A tryptophan on a β-strand is the landmark of this binding site. It belongs to a DUF1488 domain-containing protein from Bosea vaviloviae, and the binder facing it is a nanobody, a single antibody domain that reaches its target mainly through three loops, CDR1 to CDR3. All structures and binding outcomes here are computed inferences, not laboratory observations.

Target sequence: MALNFPNPVRSFDAGRSCVSFWGSDASLEITFQIEMDALRKLGSGINDSQAQVLDVFDRNRDTILKAAANAYARHRASYHRLTPADF

Starting nanobody sequence: QVQLVETGGGLVQAGGSLRLSCAASGNGFSILMMGWFRQAPGKQRELVAAIVNDGELHYADSVKGRFTISRDNTKGSVYLQMNSLKPEDTAVYYCAAFVTQPGRLPAFYWGRGTQVTVSS

The predicted pose of the binder on its target:
């Protein structure tokens, strides 16, 4: 069984200042949220506009998904928060 | 807590149409994504169609051009119009919502599923 990301869906959560997405491990959905500070580390010059935040996410998707997979490998929980330390 | 109830499944001949409805109940929820997944026997559950909170739409390649997802924001309901149905579309269809609420971790909520059977 392996975590995979079969679709590109992600959602900006303004109330928590993060981008939410999920992966699949067999029949389980594993939820991830990447903090704004982590996104700022990945993309310079980002402000808080939703469009710029999602653009940084999309341009760094491979890196973000790798960090998500590493977090899940370390601790097989249904929810993971990705911080700057994960990059 | 959000509860999701699907209606509209059934038996239909190939080339036919069905419309699935999903009613969400609960107070004060913020939906990050709402949509439809399906699972055929012996297969993994797959995303069919989704509406993201910014209005972005996603469809599985296998249903593009045949299925249309829509949402009534005032009711918190989603609909899946399924046209030109094929036997390969036979599955249990689940309404799903990816939800955030104050004081709770974001999570998926799932309906119980509704059977769609497409006969040749």
């Amino acid at each position: 069984m392996a975590l995979n990301f079969p679709n590109p869906v992600r959602s900006f959560d303004a109330g928590r200042s993060c981008v939410s997405f999920w992966g699949s491990d067999a029949s389980l959905e594993i939820t991830f949220q990447i903090e704004m500070d982590a996104l700022r580390k990945l993309g310079s010059g980002i402000n808080d506009s939703q469009a710029q935040v999602l653009d940084v996410f999309d341009r760094n998707r491979d890196t973000i998904l790798k960090a998500a997979a590493n977090a899940y490998a370390r601790h097989r929980a249904s929810y993971h928060r990705l911080t700057p330390a994960d990059f | 807590q959000v509860q999701l109830v699907e209606t509209g499944g059934g038996l239909v001949q190939a080339g036919g149409s069905l419309r699935l409805s999903c009613a969400a109940s609960g107070n004060g929820f913020s939906i990050l994504m709402m949509g439809w997944f399906r699972q055929a026997p012996g297969k993994q559950r797959e995303l069919v169609a989704a509406i993201v909170n910014d209005g972005e739409l996603h469809y599985a390649d296998s249903v593009k051009g045949r299925f249309t997802i829509s949402r009534d924001n005032t009711k918190g309901s989603v609909y899946l119009q399924m046209n030109s149905l094929k036997p390969e579309d036979t599955a249990v269809y689940y309404c799903a919502a990816f939800v955030t609420q104050p004081g709770r971790l974001p999570a998926f909520y799932w309906g119980r599923g509704t059977q769609v059977t497409v006969s040749s």

Residues are numbered sequentially along each chain as shown, not by an antibody scheme.

In the starting model, the target's Trp22 meets the binder's Met33 (CDR1), Phe98 and Phe108 (both CDR3). Charged target residues surround this greasy center: Glu29 pairs with the binder's framework Arg45, and Arg10 with its Glu56 in CDR2. Nearby, the target's Ser11, Phe12 and Asp13 face CDR1 and CDR2. Each variant below is compared with the parent, the best design so far, and replaces it only if predicted to bind better.

The first variant carries Asn53Ser, in CDR2. It is a poorer predicted binder, so the parent stays. In the parent, the Asn53 side chain hydrogen-bonds to the target's Ser11 and to the backbone of Phe12. The model finds no dependable placement for the serine variant. Serine is still polar but shorter, which probably costs it reach.

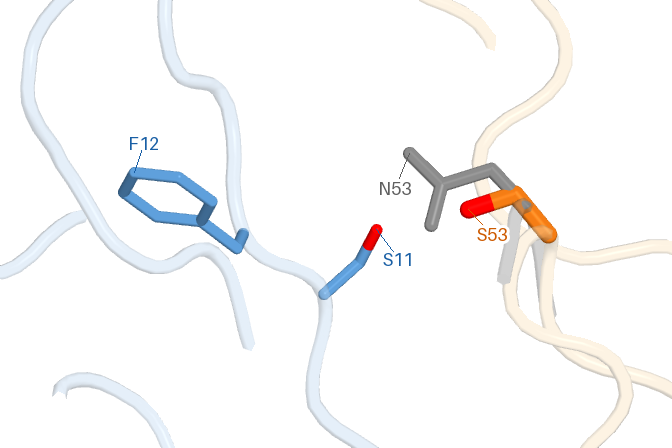
Asn53Ser beside the target's Ser11 and Phe12, with the old side chain in gray, the new one in orange and target residues in blue. Throughout, dashed lines are the polar contacts of just the one model drawn; the discussion ignores those that don't recur across predictions.

Next comes Arg104His, in CDR3. Predicted binding is essentially unchanged, and the parent is kept. Residue 104 hydrogen-bonds to the target's Arg16 through its own backbone, and does so with either side chain. That may be why the swap matters so little.

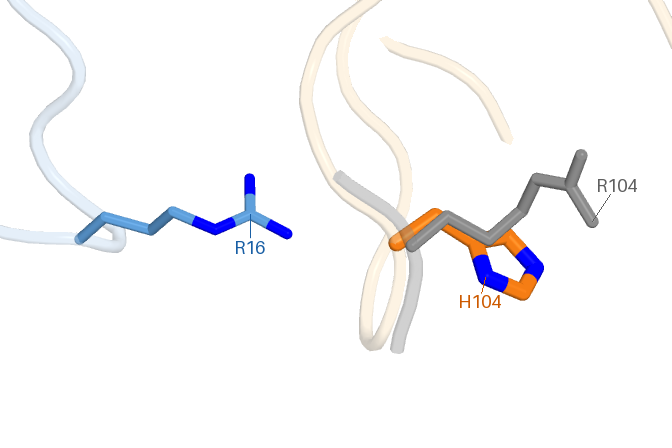
Arg104His near the target's Arg16.

Leu32Lys changes a CDR1 residue. The variant is less likely to bind, by the model, and is not carried forward. Leu32 makes a backbone hydrogen bond to the target's Ser11 while its side chain rests against Asp13. A lysine might have been expected to welcome that acidic neighbor, yet the modelled pose becomes unreliable. Opposite charge alone is apparently not enough here.

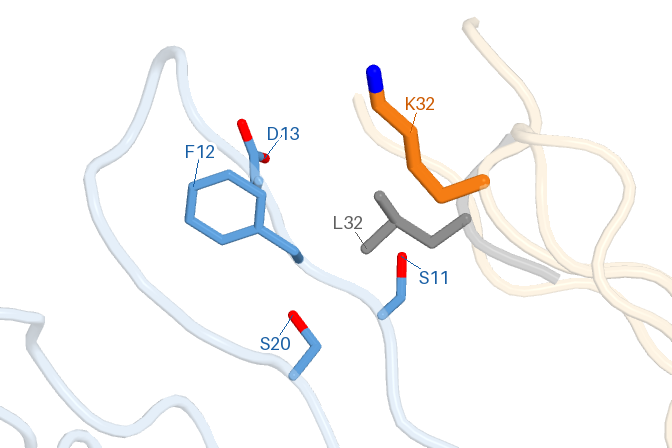
Leu32Lys with the target's Ser11, Phe12, Asp13 and Ser20.

In Pro106Phe, a compact CDR3 proline becomes a large aromatic residue. The mutation is predicted to destabilize the complex strongly, and the parent stands. Pro106 nestles against the target's Thr31, Gln33 and Tyr79. With phenylalanine, the model no longer commits to an arrangement, perhaps because the bulkier ring does not fit the same space.

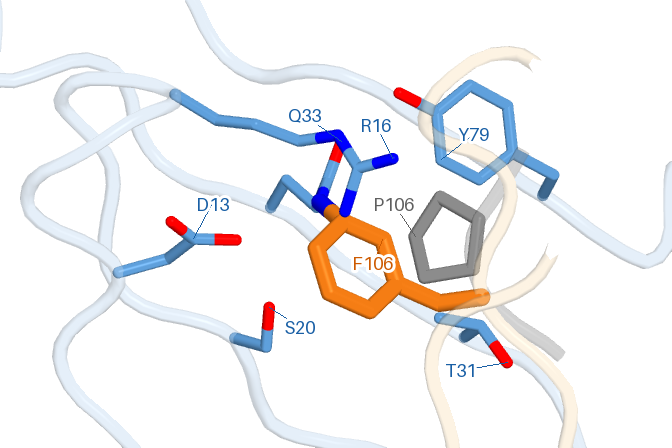
Pro106Phe among target residues including Thr31, Gln33 and Tyr79.

Asp54Gln sits in CDR2, next to Asn53. It makes a poorer predicted binder, so the parent is retained. Asp54 has only fleeting contact with the target's Gln50 and Leu54, and the variant's own contacts cannot be read with confidence. Glutamine is both uncharged and longer than aspartate; this variant cannot say which difference matters.

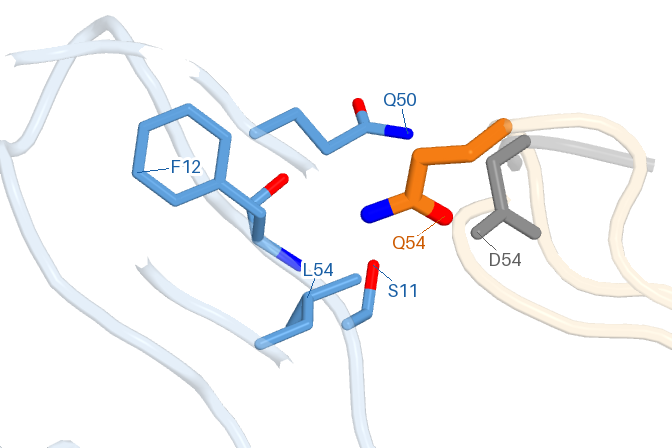
Asp54Gln with the target's Ser11, Phe12, Gln50 and Leu54.

Leu32Phe returns to CDR1, this time keeping the residue hydrophobic. Predicted binding is sharply reduced, and the parent remains. The leucine's place beside the target's Ser11 and Asp13 is not reliably reproduced. Greasiness is preserved, so the ring's added size is a reasonable suspect.

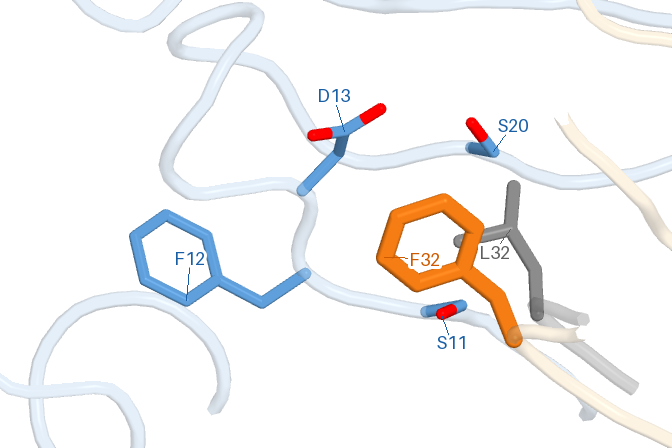
Leu32Phe with the target's Ser11, Phe12, Asp13 and Ser20.

Val52Leu makes a small enlargement in CDR2. The variant is less likely to bind, by the model, and the parent carries on. Val52 lies against the target's Ser11, a small residue. Leucine is just as hydrophobic in character but slightly larger, and the model cannot place it securely, which hints at limited room.

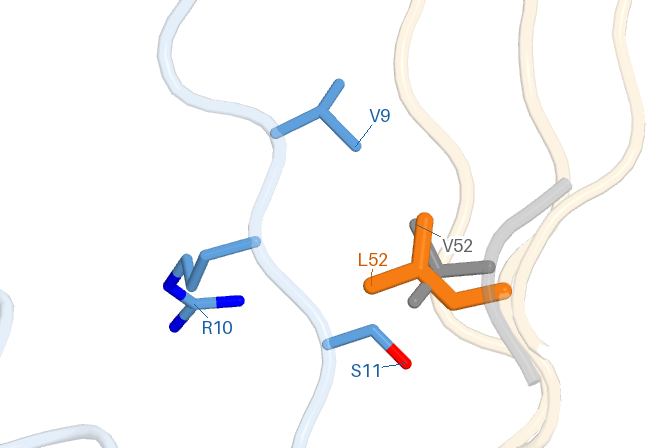
Val52Leu near the target's Val9, Arg10 and Ser11.

Glu56Tyr swaps a charged CDR2 side chain for an aromatic one. Predicted binding holds about level, and the parent is not replaced. The salt bridge from Glu56 to the target's Arg10 disappears, leaving tyrosine with loose contacts to Pro8 and Arg10. Tyrosine's large, partly polar ring may compensate for the lost charge pairing.

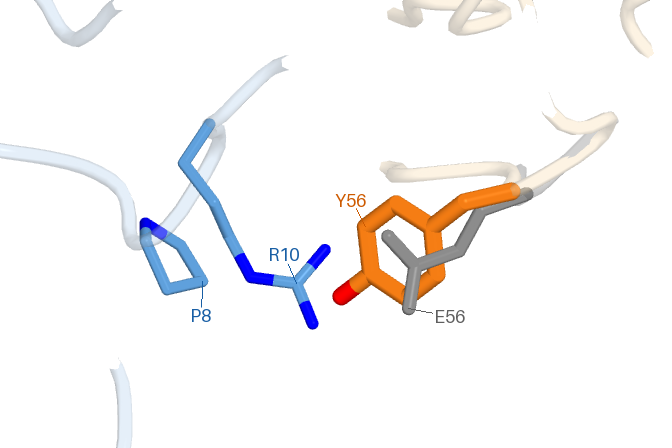
Glu56Tyr near the target's Pro8 and Arg10.

Glu56Pro tests the same position with a rigid, uncharged residue. This is a far poorer predicted binder, so the parent stays in place. Proline can neither pair with the target's Arg10 nor offer an aromatic ring, and it restricts the backbone. Any of these could contribute; the uncertain pose does not separate them.

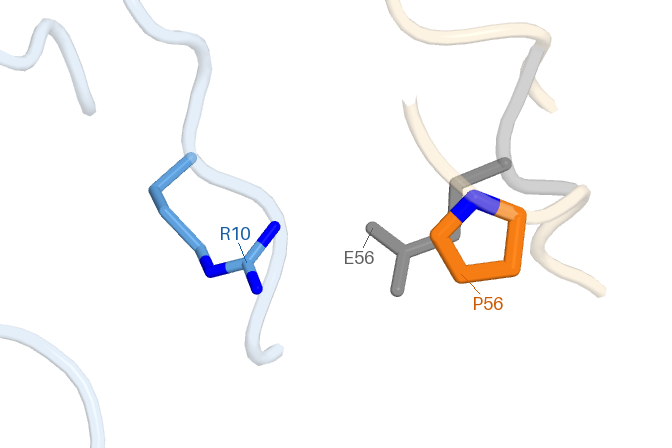
Glu56Pro near the target's Arg10, with the variant laid onto the earlier design's pose.

Val52Trp puts the largest natural side chain where valine touches the target's Ser11. The mutation is predicted to destabilize the complex by a wide margin, leaving the parent unchanged. No trustworthy pose emerges. Together with the milder loss from leucine, this fits a position where added bulk is costly.

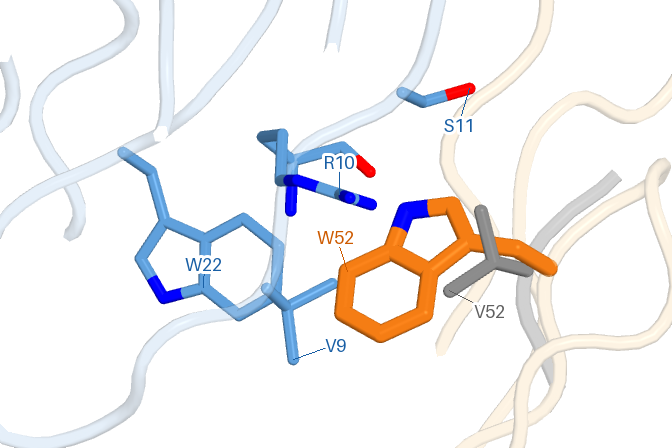
Val52Trp near target residues including Ser11 and Trp22, with the variant laid onto the earlier design's pose.

Asn53Arg gives CDR2 a long, positively charged side chain. The variant is much less likely to bind, by the model, and the parent is kept. Asparagine's hydrogen bonds to the target's Ser11 and the Phe12 backbone are not confidently replaced. Arginine can also form hydrogen bonds, so its length or charge is the likelier problem.

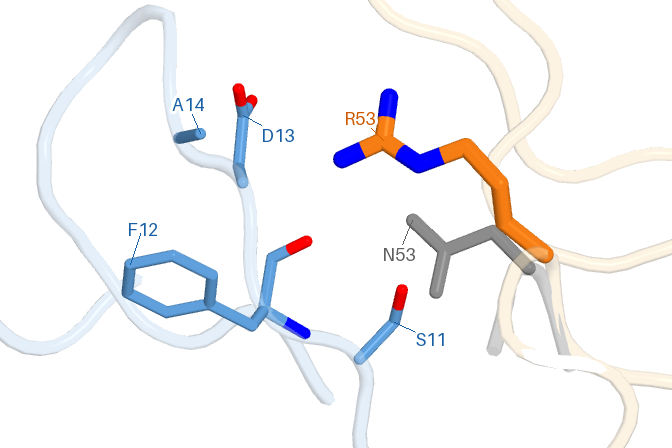
Asn53Arg near the target's Ser11, Phe12, Asp13 and Ala14, with the variant laid onto the earlier design's pose.

Asn53Thr tries a short polar side chain at that position. Predicted binding is greatly reduced, and the parent holds. Like serine, threonine has a hydroxyl group but lacks asparagine's amide, and the model gives no secure view of how it would meet Ser11 and Phe12. Polarity by itself does not seem to satisfy this spot.

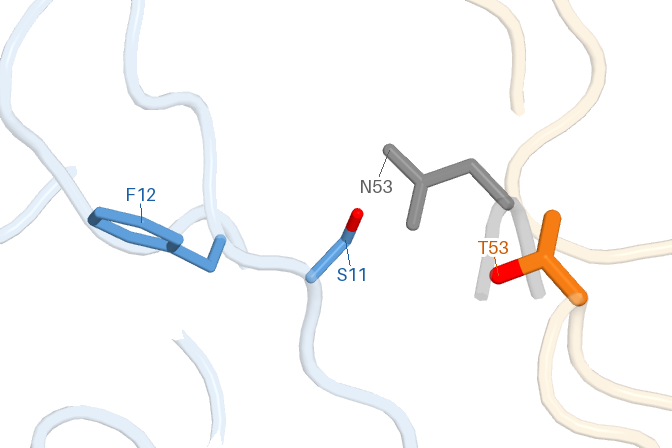
Asn53Thr near the target's Ser11 and Phe12.

Pro106His places a polar ring in CDR3. It is a poorer predicted binder, though the drop is smaller than with phenylalanine, and the parent stays. Proline's packing against the target's Thr31, Gln33 and Tyr79 has no dependable substitute in the model. Both replacements are larger and less rigid than proline, so either trait may be at fault.

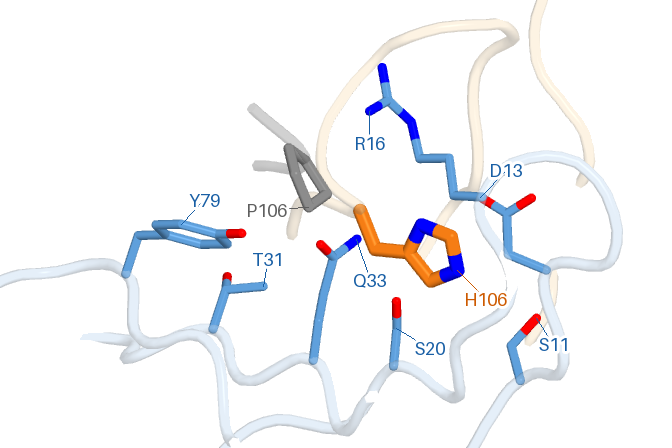
Pro106His among target residues including Thr31, Gln33 and Tyr79.

Leu32Ile is the gentlest change at its CDR1 position, exchanging one hydrophobic residue for another of equal size. Even so, the variant is less likely to bind, by the model, and the parent is retained. The arrangement around the target's Ser11 and Asp13 is no longer predicted with confidence. Since size and greasiness match, the different branching is the remaining side-chain suspect.

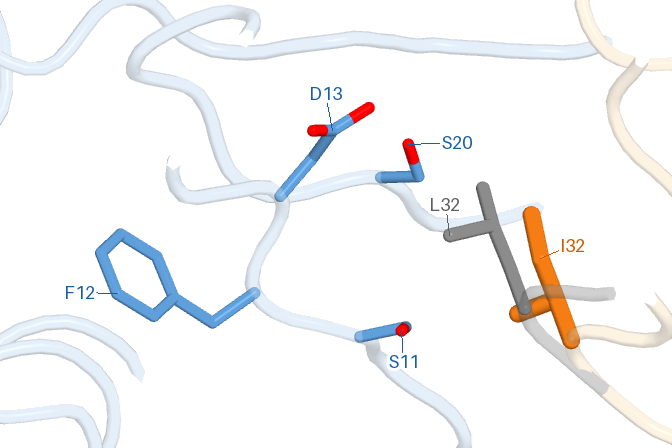
Leu32Ile with the target's Ser11, Phe12, Asp13 and Ser20.

Asp54Asn removes a negative charge from CDR2 while barely altering side-chain size. It is a better predicted binder and becomes the new parent. Residue 54 still makes only glancing contact, now with the target's Arg10 and Leu54. Elsewhere, the binder's Thr100 gains packing against Asp13, while Asn53 loses its hydrogen bond to Ser11. These mixed shifts do not clearly explain the gain. They do suggest that losing the charge was not what hurt the glutamine variant; its extra length is a better candidate.

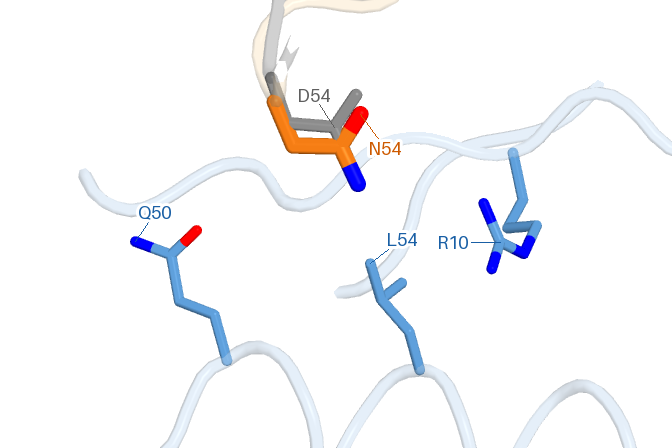
Asp54Asn near the target's Arg10, Gln50 and Leu54.

Arg104Gly, made on that new parent, strips a CDR3 position of its side chain. The mutation is predicted to stabilize the complex, and it is carried forward. The backbone hydrogen bond of residue 104 moves from the target's Arg16 to Gln33, while Thr100 loses its packing against Asp13. Glycine's small size and flexibility may allow the new arrangement; histidine, which kept the old bond, brought no gain.

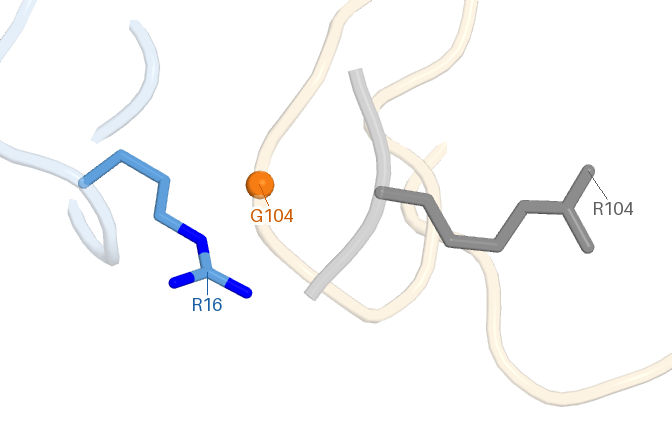
Arg104Gly near the target's Arg16, with the old binder laid onto the new pose.

Met34Arg, added to the updated parent, changes a CDR1 residue with no steady target contact. Predicted binding is improved, and this variant takes over as parent. Arg34 does not touch the target steadily either. The visible change is in CDR2, where the binder's His58 gains packing against the target's Asn7 and Pro8. How residue 34 would cause that is not evident from the contacts.

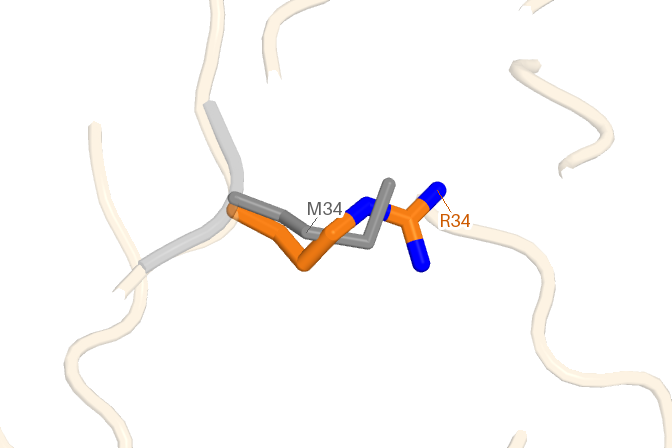
Met34Arg in CDR1, with no target residue close enough to be drawn.

That last variant is the overall best, combining Asp54Asn, Arg104Gly and Met34Arg. It is a far better predicted binder than the starting nanobody, and its modelled interface is confident.

Final nanobody sequence: QVQLVETGGGLVQAGGSLRLSCAASGNGFSILMRGWFRQAPGKQRELVAAIVNNGELHYADSVKGRFTISRDNTKGSVYLQMNSLKPEDTAVYYCAAFVTQPGGLPAFYWGRGTQVTVSS

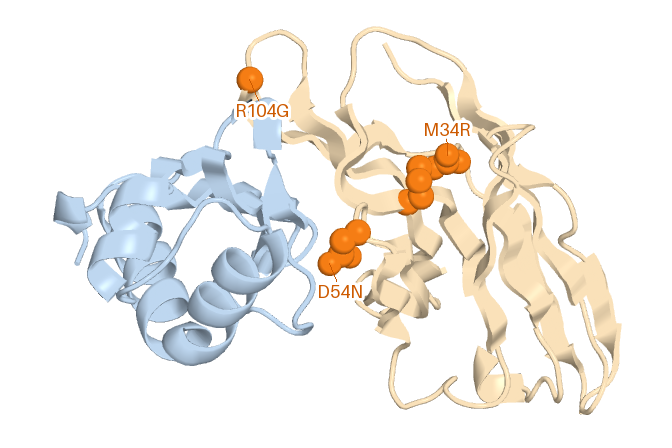
The whole final complex, with the target in pale blue, the binder in pale orange and the side chains that differ from the start as orange spheres.

What does this target want from a binder? The predictions favor a hydrophobic center over Trp22, supplied by Met33, Phe98 and Phe108, with Arg45 pairing with Glu29. None of these four was varied, so their importance is inferred from contacts alone. Around them, the tested positions are particular. Position 32 favors leucine over lysine, phenylalanine or isoleucine. Position 52 favors compact valine, with larger hydrophobic residues best avoided. Position 53 favors asparagine, whose side chain still hydrogen-bonds to the Phe12 backbone in the final model; serine, threonine and arginine all fare worse. Position 106 favors proline against Thr31, Gln33 and Tyr79, rather than a larger ring.

Other positions leave more freedom. Position 56 accepts glutamate, facing Arg10, or tyrosine, but not proline. Position 54 favors short, neutral asparagine over aspartate or the longer glutamine. Position 104 works through its backbone, so a side chain seems unnecessary, and glycine is favored. Arginine at position 34 also helps in the model, a reminder that a residue need not touch the target to matter, even when the reason remains unclear.